# Shaping a minibinder for a CENP-V/GFA domain

A tyrosine, in the company of valine, phenylalanine and leucine side chains, marks the binding site on this CENP-V/GFA domain-containing protein from Pleosporineae. All structures and changes in binding described here are predicted by computation rather than measured.

Target sequence: MSDASEQPQPSLPTFDPNNCQTYPASCHCGTIQYSVLLSPPLPEWKVVSCNCSICSRNGYLLVYPERSQLHMTSGEDQLKNYTFGKKRNLHKFCGRCGSSVFFDPRMKEYGDSPPAPDLLGVNIRMFHGVNLKELNIMHIEDPSPGKSEDREQSREVEK

Starting minibinder, 67 residues: GILEDEEKAKELIEKLRKKNPILANIAIMLTAAYKDYVPDDPEDYDEDDLEYIRKVVKNIEELLKQQ

This is the structural model for those sequences.
């Protein structure tokens, strides 16, 4: 009966079971199958379009749910990771068709601001049944001025 | 300087978290994304790193204005 209370975690968005939706998603070839729960659903959830080189090249249209809101149903072992810079963020793509499905900033492993939320950057282009023309898109400028492909901003050592 | 900008980002994110958790998640991810581009130790930042962080803070401030 001892209930050492778990402190309420302020990091989670307020989940509203009366204002949520689950989106089935897959890579183009169907090898990677998953679903994503959003509260609020699209288009109320603002979708991020960043003009930085990785987001531009991968075609990211991003939402940022917690890891627990993404449920892999098949093919997880077929995901591949792309990394650059300090190699912290794992940009996950399908090893068969190349679809960019989500990236993992590994917030828990790197201890960012405990108790930080454990977020993923999920590419909604993989969602089924979503009308892209009706999205609420927020455009975010790459923090570095100049060309979107300016590699000096990324500090990549592999070039 | 550097520590002030990082503290300001955290402060702004906490304000966002209480008002709009969707925008807070965006701000959190902006701060996570820049970690691929700058040294782990803020004492090793150069002027380009400082400008990067200042622009990240500016982006977060713009999100707060959308309240």
């Amino acid at each position: 009966m001892s209930d050492a209370s778990e402190q309420p975690q302020p990091s989670l968005p307020t989940f509203d079971p009366n204002n949520c939706q689950t989106y089935p998603a897959s890579c183009h070839c169907g090898t990677i199958q998953y679903s994503v729960l959003l509260s609020p659903p699209l288009p109320e959830w603002k979708v991020v379009s960043c003009n930085c080189s990785i987001c531009s090249r991968n075609g990211y249209l991003l939402v940022y749910p917690e890891r627990s809101q993404l449920h892999m149903t098949s093919g997880e072992d077929q995901l591949k990771n792309y990394t650059f810079g300090k190699k912290r963020n794992l940009h996950k793509f399908c090893g068969r068709c190349g679809s960019s499905v989500f990236f993992d900033p590994r917030m828990k492993e790197y201890g960012d601001s405990p108790p930080a939320p454990d977020l993923l950057g999920v590419n909604i282009r993989m969602f089924h049944g979503v009308n892209l023309k009706e999205l609420n898109i927020m455009h975010i400028e790459d923090p570095s001025p100049g060309k979107s492909e300016d590699r000096e901003q990324s500090r990549e050592v592999e070039k | 300087g550097i520590l002030e900008d990082e503290e300001k980002a955290k402060e702004l994110i906490e304000k966002l978290r209480k008002k709009n958790p969707i925008l807070a998640n965006i701000a959190i991810m902006l701060t996570a994304a820049y970690k691929d581009y700058v040294p782990d130790d803020p004492e090793d930042y150069d002027e380009d790193d400082l400008e990067y962080i200042r622009k990240v803070v500016k982006n977060i401030e713009e999100l707060l204005k959308q309240q």

The binder's second helix sets Asn25, Ile26 and Met29 against that tyrosine, target Tyr64, while binder Asp36 hydrogen-bonds to the target loop spanning Phe84 to Asn89. The third helix lies along target Met138 to Pro143. Every change is made in the binder and judged against the running best, initially the starting design.

## Trial 1: Asp49Glu + Val56Ser

It would seem that Asp49Glu + Val56Ser leaves predicted affinity lower. In the third helix, binder Asp49 has no stable partner, whereas Val56 rests on target Pro143. Serine may give up a useful nonpolar contact, but the variant cannot be placed reliably enough to tell.

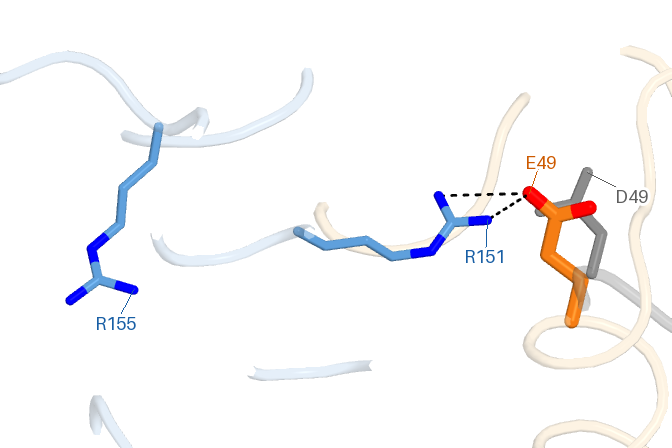
Asp49Glu, with the old side chain in gray, the new in orange, and target Arg151 and Arg155 in blue. Each close-up shows one of several predicted models, with close polar atoms joined by dashes; a bond that most other predictions lack is treated as absent in the text.

## Trial 2: Arg17Leu + Leu30Met

Arg17Leu + Leu30Met has essentially no effect on predicted binding. In the first helix, binder residue 17 trades target Pro10 and Ser11 for Leu12. In the second, methionine settles against target Ile140, which leucine only grazed. These nonpolar contacts bring no net gain, and neither change is kept.

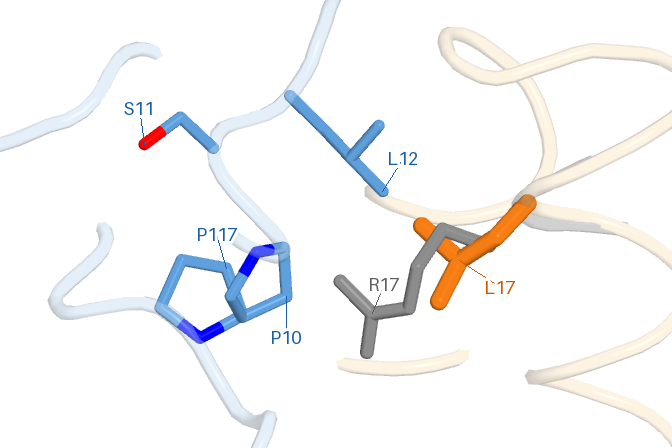
Arg17Leu with target Pro10, Ser11, Leu12 and Pro117.

## Trial 3: Arg17Ser + Leu30Lys

If Arg17Ser + Leu30Lys is made, the binder is expected to bind worse. Serine lets go of target Pro10 and Ser11, lysine only brushes target Ile140, Glu141 and Pro143, and binder Val56 loses its hold on that proline. A charge at position 30 may suit this largely nonpolar patch poorly.

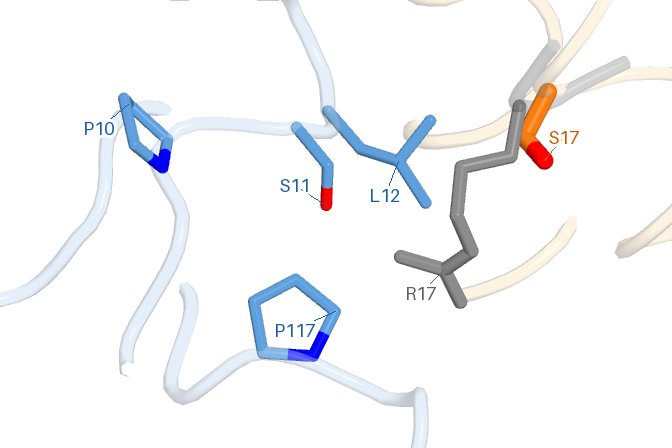
Arg17Ser with target Pro10, Ser11, Leu12 and Pro117.

## Trial 4: Asn25Ser + Asp36Gln

Asn25Ser + Asp36Gln would seem to leave predicted affinity about where it was. The shorter serine loses the hydrogen bond to the backbone of target Tyr64. Glutamine still bonds to the target loop's backbone, now at Phe84, Arg88 and Asn89. The changes could be harmless or could cancel out; neither is kept.

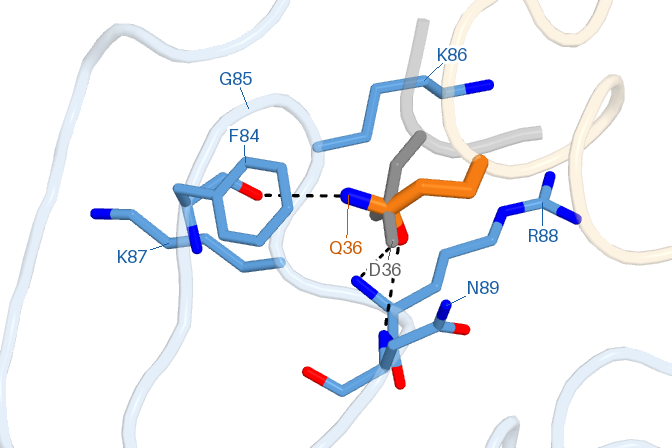
Asp36Gln with the target loop from Phe84 to Asn89.

## Trial 5: Asp36Tyr + Leu63Val

Asp36Tyr + Leu63Val weakens modelled binding. Tyrosine reaches target Pro105 and Tyr110 but abandons aspartate's hydrogen bonds to target Lys86 through Asn89. In the third helix, valine scarcely reaches target Met138, against which leucine nestled. Either loss could outweigh the ring's new contacts.

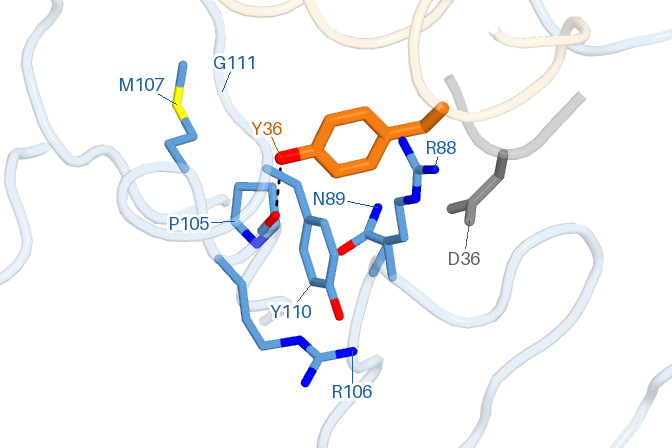
Asp36Tyr with target Arg88, Asn89, Pro105 and Tyr110.

## Trial 6: Asp36Ile + Asp46Tyr

If Asp36Ile + Asp46Tyr is made, the binder is predicted to bind far worse. No dependable model of the complex emerges. Binder Asp46, in a loop, has no lasting contact to lose, so suspicion falls on position 36, where isoleucine's side chain cannot hydrogen-bond to the target loop.

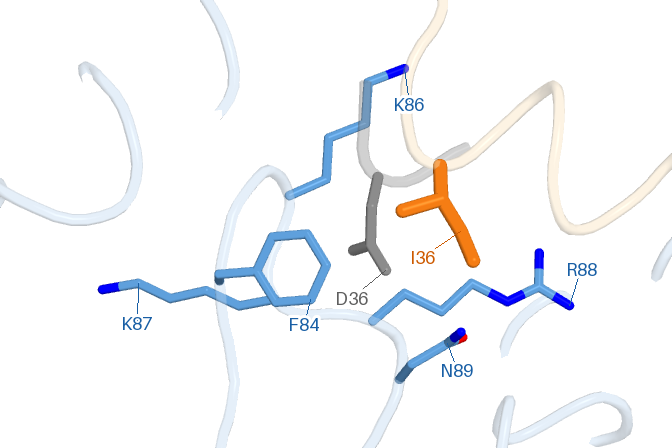
Asp36Ile with target Phe84, Lys86, Arg88 and Asn89.

## Trial 7: Arg17Lys + Asn25Arg

It would seem that Arg17Lys + Asn25Arg leaves computed affinity much the same. Binder Arg25 preserves the bond to the backbone of target Tyr64 and adds a salt bridge to target Glu66. However, binder Lys17 finds no steady partner and Leu23 parts from target Lys46, perhaps offsetting the gain. The pair is not retained.

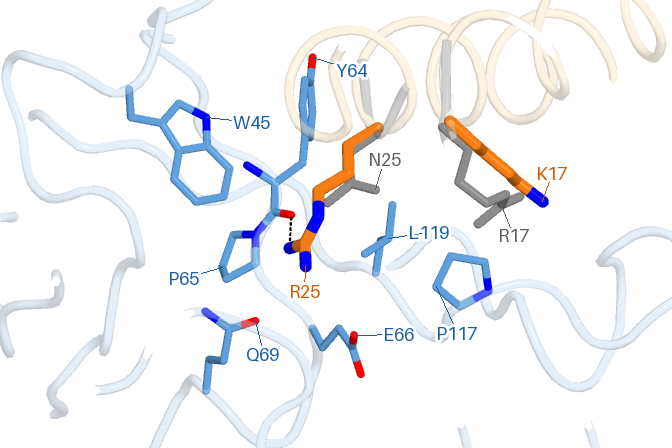
Arg17Lys + Asn25Arg with target Trp45, Tyr64, Glu66 and Leu119.

## Trial 8: Pro21Trp + Val38Trp

Pro21Trp + Val38Trp weakens predicted binding. Early in the second helix, binder Trp21 keeps target Pro13 and adds Thr14, while binder Trp38, in a loop, bonds through its backbone to target Lys86. Contacts with target Ser11, Leu119 and Glu141 are lost elsewhere, suggesting that the added bulk shifts the binder.

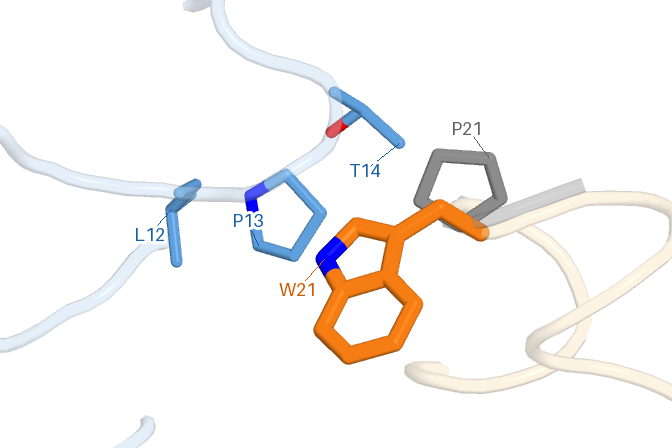
Pro21Trp with target Leu12, Pro13 and Thr14.

## Trial 9: Ala33Leu + Asn59Ser

If Ala33Leu + Asn59Ser is made, the binder is expected to bind about equally well. Alanine in the second helix only skims target Asn89, whereas leucine reaches target Phe103. Serine in the third helix drops the bond to the backbone of target Glu141. Gain and loss may balance, and the running best stands.

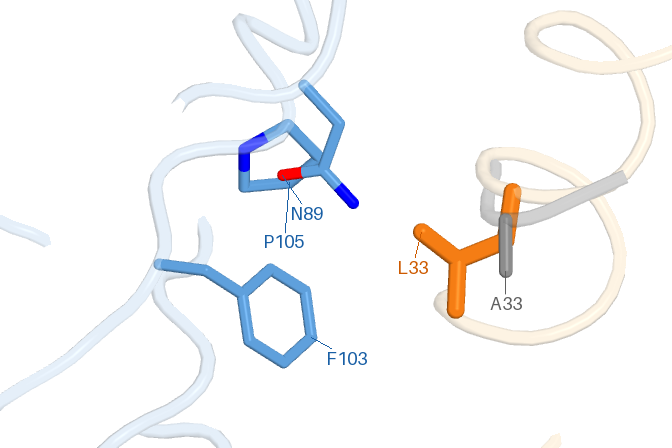
Ala33Leu with target Asn89, Phe103 and Pro105.

## Trial 10: Asn25Trp + Ile26Trp

Asn25Trp + Ile26Trp would seem to leave predicted affinity far lower. The original asparagine bonds to target Tyr64, and the isoleucine fits against target Val48 and Tyr64. Adjacent tryptophans plausibly overcrowd this spot, although the variant has no trustworthy bound structure to confirm it.

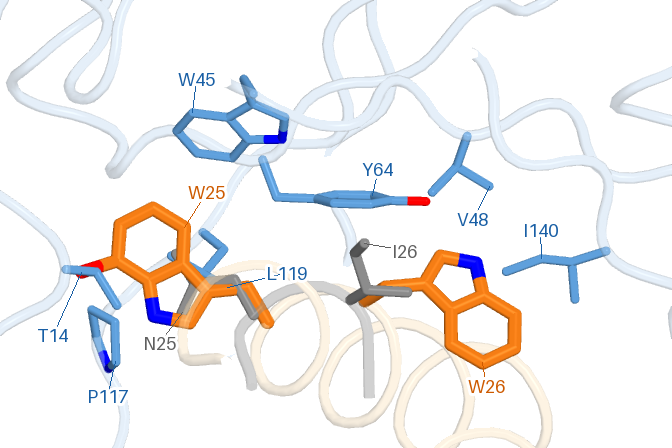
Asn25Trp + Ile26Trp with target Trp45, Val48, Tyr64 and Leu119.

## Trial 11: Asn25Trp + Asn59Asp

Asn25Trp + Asn59Asp weakens computed binding. Tryptophan lies against target Leu12, Pro13 and Leu119 but loses the bond to Tyr64, and aspartate loses the bond to target Glu141. Serines shed those bonds without net harm in trials 4 and 9, so ring bulk or the new negative charge is a likelier cause.

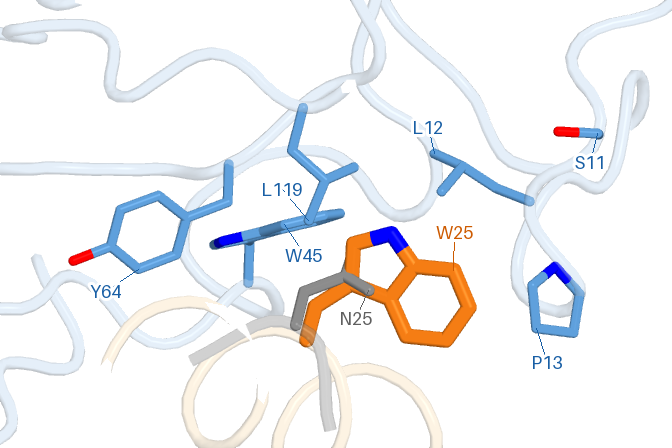
Asn25Trp with target Leu12, Pro13, Tyr64 and Leu119.

## Trial 12: Arg17Tyr + Ile26Tyr

If Arg17Tyr + Ile26Tyr is made, the binder is predicted to bind worse. Binder residue 17 moves from target Pro10 and Ser11 to Pro13. Binder Tyr26 keeps isoleucine's partners, adds target Met138 and bonds to the backbone of target Lys46. These richer contacts do not explain the decline.

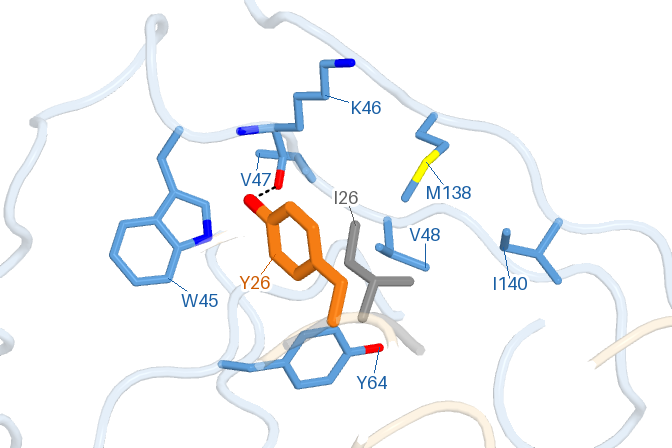
Ile26Tyr with target Lys46, Val48, Tyr64 and Met138.

## Trial 13: Asn25Phe + Tyr37Asn

It would seem that Asn25Phe + Tyr37Asn leaves modelled affinity much lower. The variant's placement is uncertain. Phenylalanine may crowd the surroundings of target Tyr64, as proposed for tryptophan, while asparagine removes the ring that rested on target Phe84 from the end of the second helix.

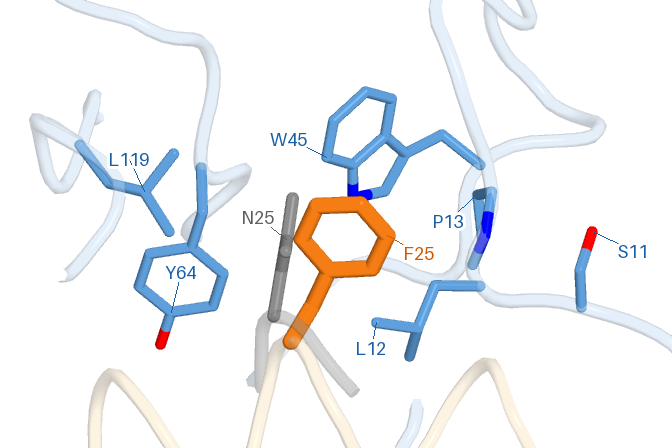
Asn25Phe with target Pro13, Trp45, Tyr64 and Leu119.

## Trial 14: Asp36Asn + Lys55Arg

Asp36Asn + Lys55Arg improves predicted binding. Asparagine retains bonds to target Lys86, Arg88 and Asn89 and exchanges the backbone of Lys87 for that of Phe84, perhaps because an amide can donate hydrogen bonds as well as accept them. In the third helix, arginine keeps lysine's contact with target Pro143, extends to Pro145 and bonds to the backbone of Ser144. Binder Glu51 also meets target Pro145. The credit cannot be divided, and both changes enter the running best.

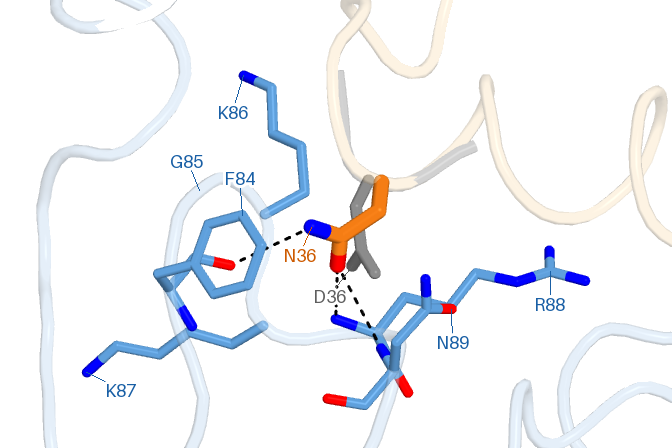
Asp36Asn with the target loop from Phe84 to Asn89.

## Trial 15: Arg17His + Leu63Lys

If Arg17His + Leu63Lys is made, the binder is expected to bind far worse than the new running best. Binder Arg17 now only grazes target Pro117, whereas Leu63 sits against target Met138. A charge in that hydrophobic contact is the likelier problem, though no reliable complex is available to check.

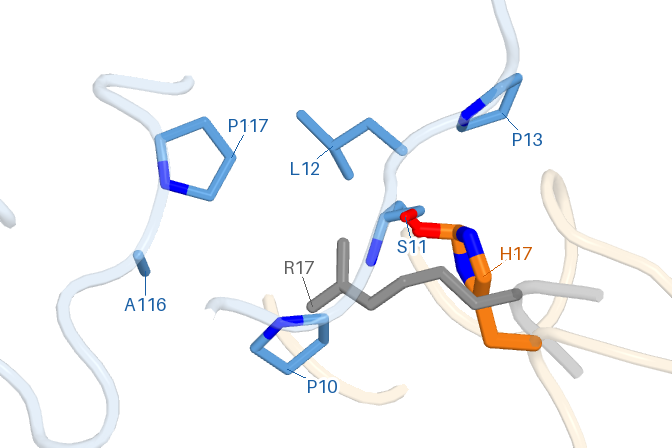
Arg17His with target Pro10 to Pro13, Ala116 and Pro117.

## Trial 16: Pro21Leu + Asp48Val

Pro21Leu + Asp48Val would seem to leave predicted affinity lower. Leucine keeps target Thr14 but loses Pro13. In the third helix, binder residue 48 moves from target Pro145 to Lys147 and Arg151, positive side chains that probably prefer an acid to valine.

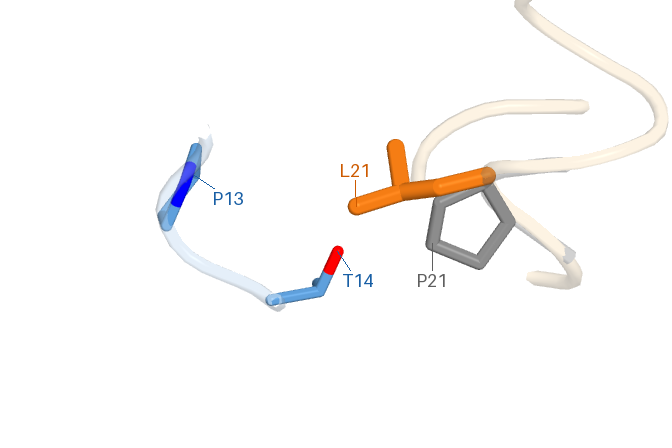
Pro21Leu with target Pro13 and Thr14.

## Trial 17: Lys15Glu + Pro21Gly

Lys15Glu + Pro21Gly improves modelled binding. Binder residue 15, in the first helix, has no regular partner before or after, and glycine reduces proline's contact with target Pro13 and Thr14 to a light touch on Thr14. Local contacts therefore do not explain the gain.

Farther away, binder Asp48 forms a salt bridge with target Arg151, and binder Tyr37 leaves target Phe84 for the same arginine. Less bulk or a more negative overall charge may let the partners settle differently. Both changes join the running best.

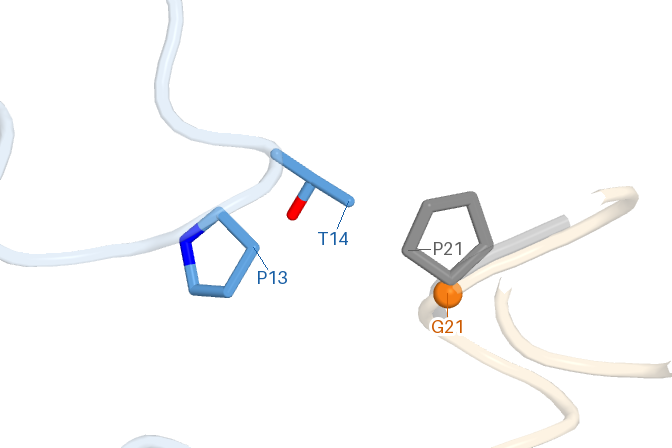
Pro21Gly with target Pro13 and Thr14.

## Trial 18: Tyr37Trp + Arg55Ile

If Tyr37Trp + Arg55Ile is made, the binder is predicted to bind worse. Tryptophan gains target Pro145 and Arg155 but loses tyrosine's bond to the backbone of Arg151. Isoleucine holds target Pro143 while releasing Ser144 and Pro145, and the salt bridge from binder Asp48 disappears. Nonpolar surface appears a poor substitute for these polar links.

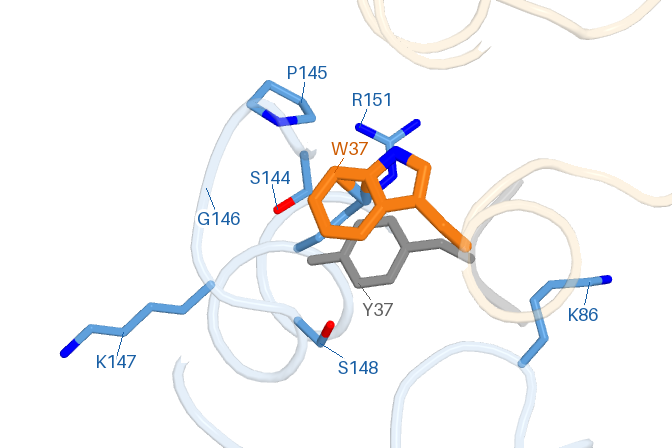
Tyr37Trp with target Lys86, Pro145 and Arg151.

## Trial 19: Ile22Trp + Tyr37Val

It would seem that Ile22Trp + Tyr37Val leaves computed affinity lower. In the second helix, binder residue 22 leaves target Pro40 and Trp45 for Pro13, Lys46 and Met138, and binder Leu23 and Ala32 lose contacts. Valine touches target Phe84 instead of Arg151. Either an oversized tryptophan or the missing tyrosine could be responsible.

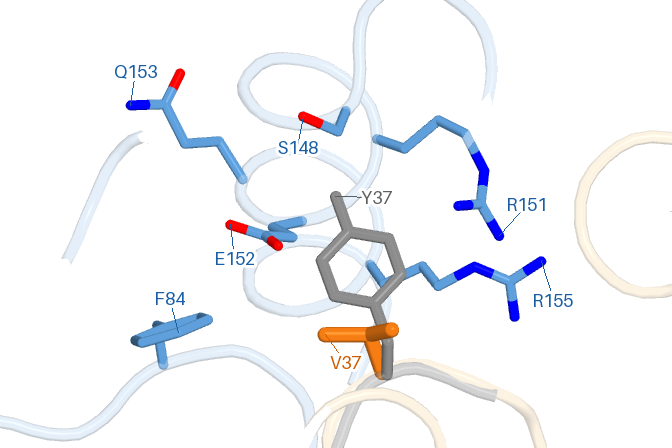
Tyr37Val with target Phe84, Arg151 and Arg155.

## The final design

The overall best comes from trial 17 and carries Lys15Glu + Pro21Gly + Asp36Asn + Lys55Arg. It is predicted to bind far better than the starting design, and its interface is modelled with confidence.

Final sequence: GILEDEEKAKELIEELRKKNGILANIAIMLTAAYKNYVPDDPEDYDEDDLEYIRRVVKNIEELLKQQ

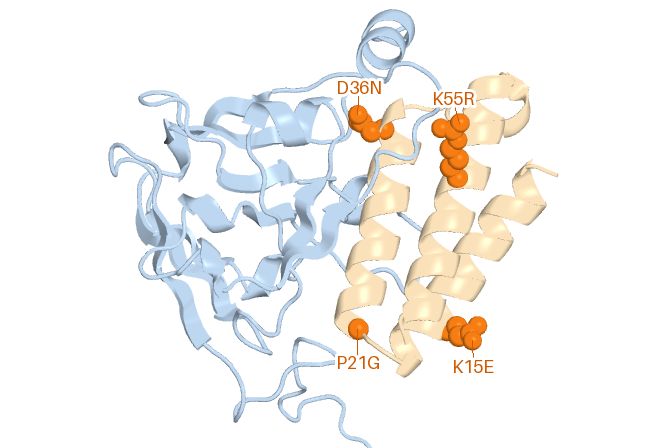
The final complex, with the target in pale blue, the binder in pale orange and side chains that differ from the start as orange spheres.

## What this target wants from a binder

Because all changes come in pairs, preferences at single positions are inferences. The predictions favor moderately sized hydrophobic residues along the second helix: binder Ile22, Ile26, Ile28 and Met29 cover the target surface around Trp45, Val48, Tyr64, Phe103 and Leu119. In the third helix, they favor nonpolar Val56 and Leu63 against target Pro143 and Met138.

Around this core, the models favor polar groups that reach the target's backbone: binder Asn36 at the Phe84 to Asn89 loop, Arg55 at target Ser144 and Tyr37 at target Arg151. Acidic binder residues 40, 46, 48 and 49 complement target Lys86, Arg151 and Arg155. Binder Gly21 is favored together with Glu15.

The predictions argue against aromatic bulk at binder positions 21, 22, 25 and 26, lysine at 30 or 63, tyrosine or isoleucine at 36, and replacing Tyr37. They favor a snug nonpolar core bordered by well-placed hydrogen bonds over larger side chains that simply touch more of the target.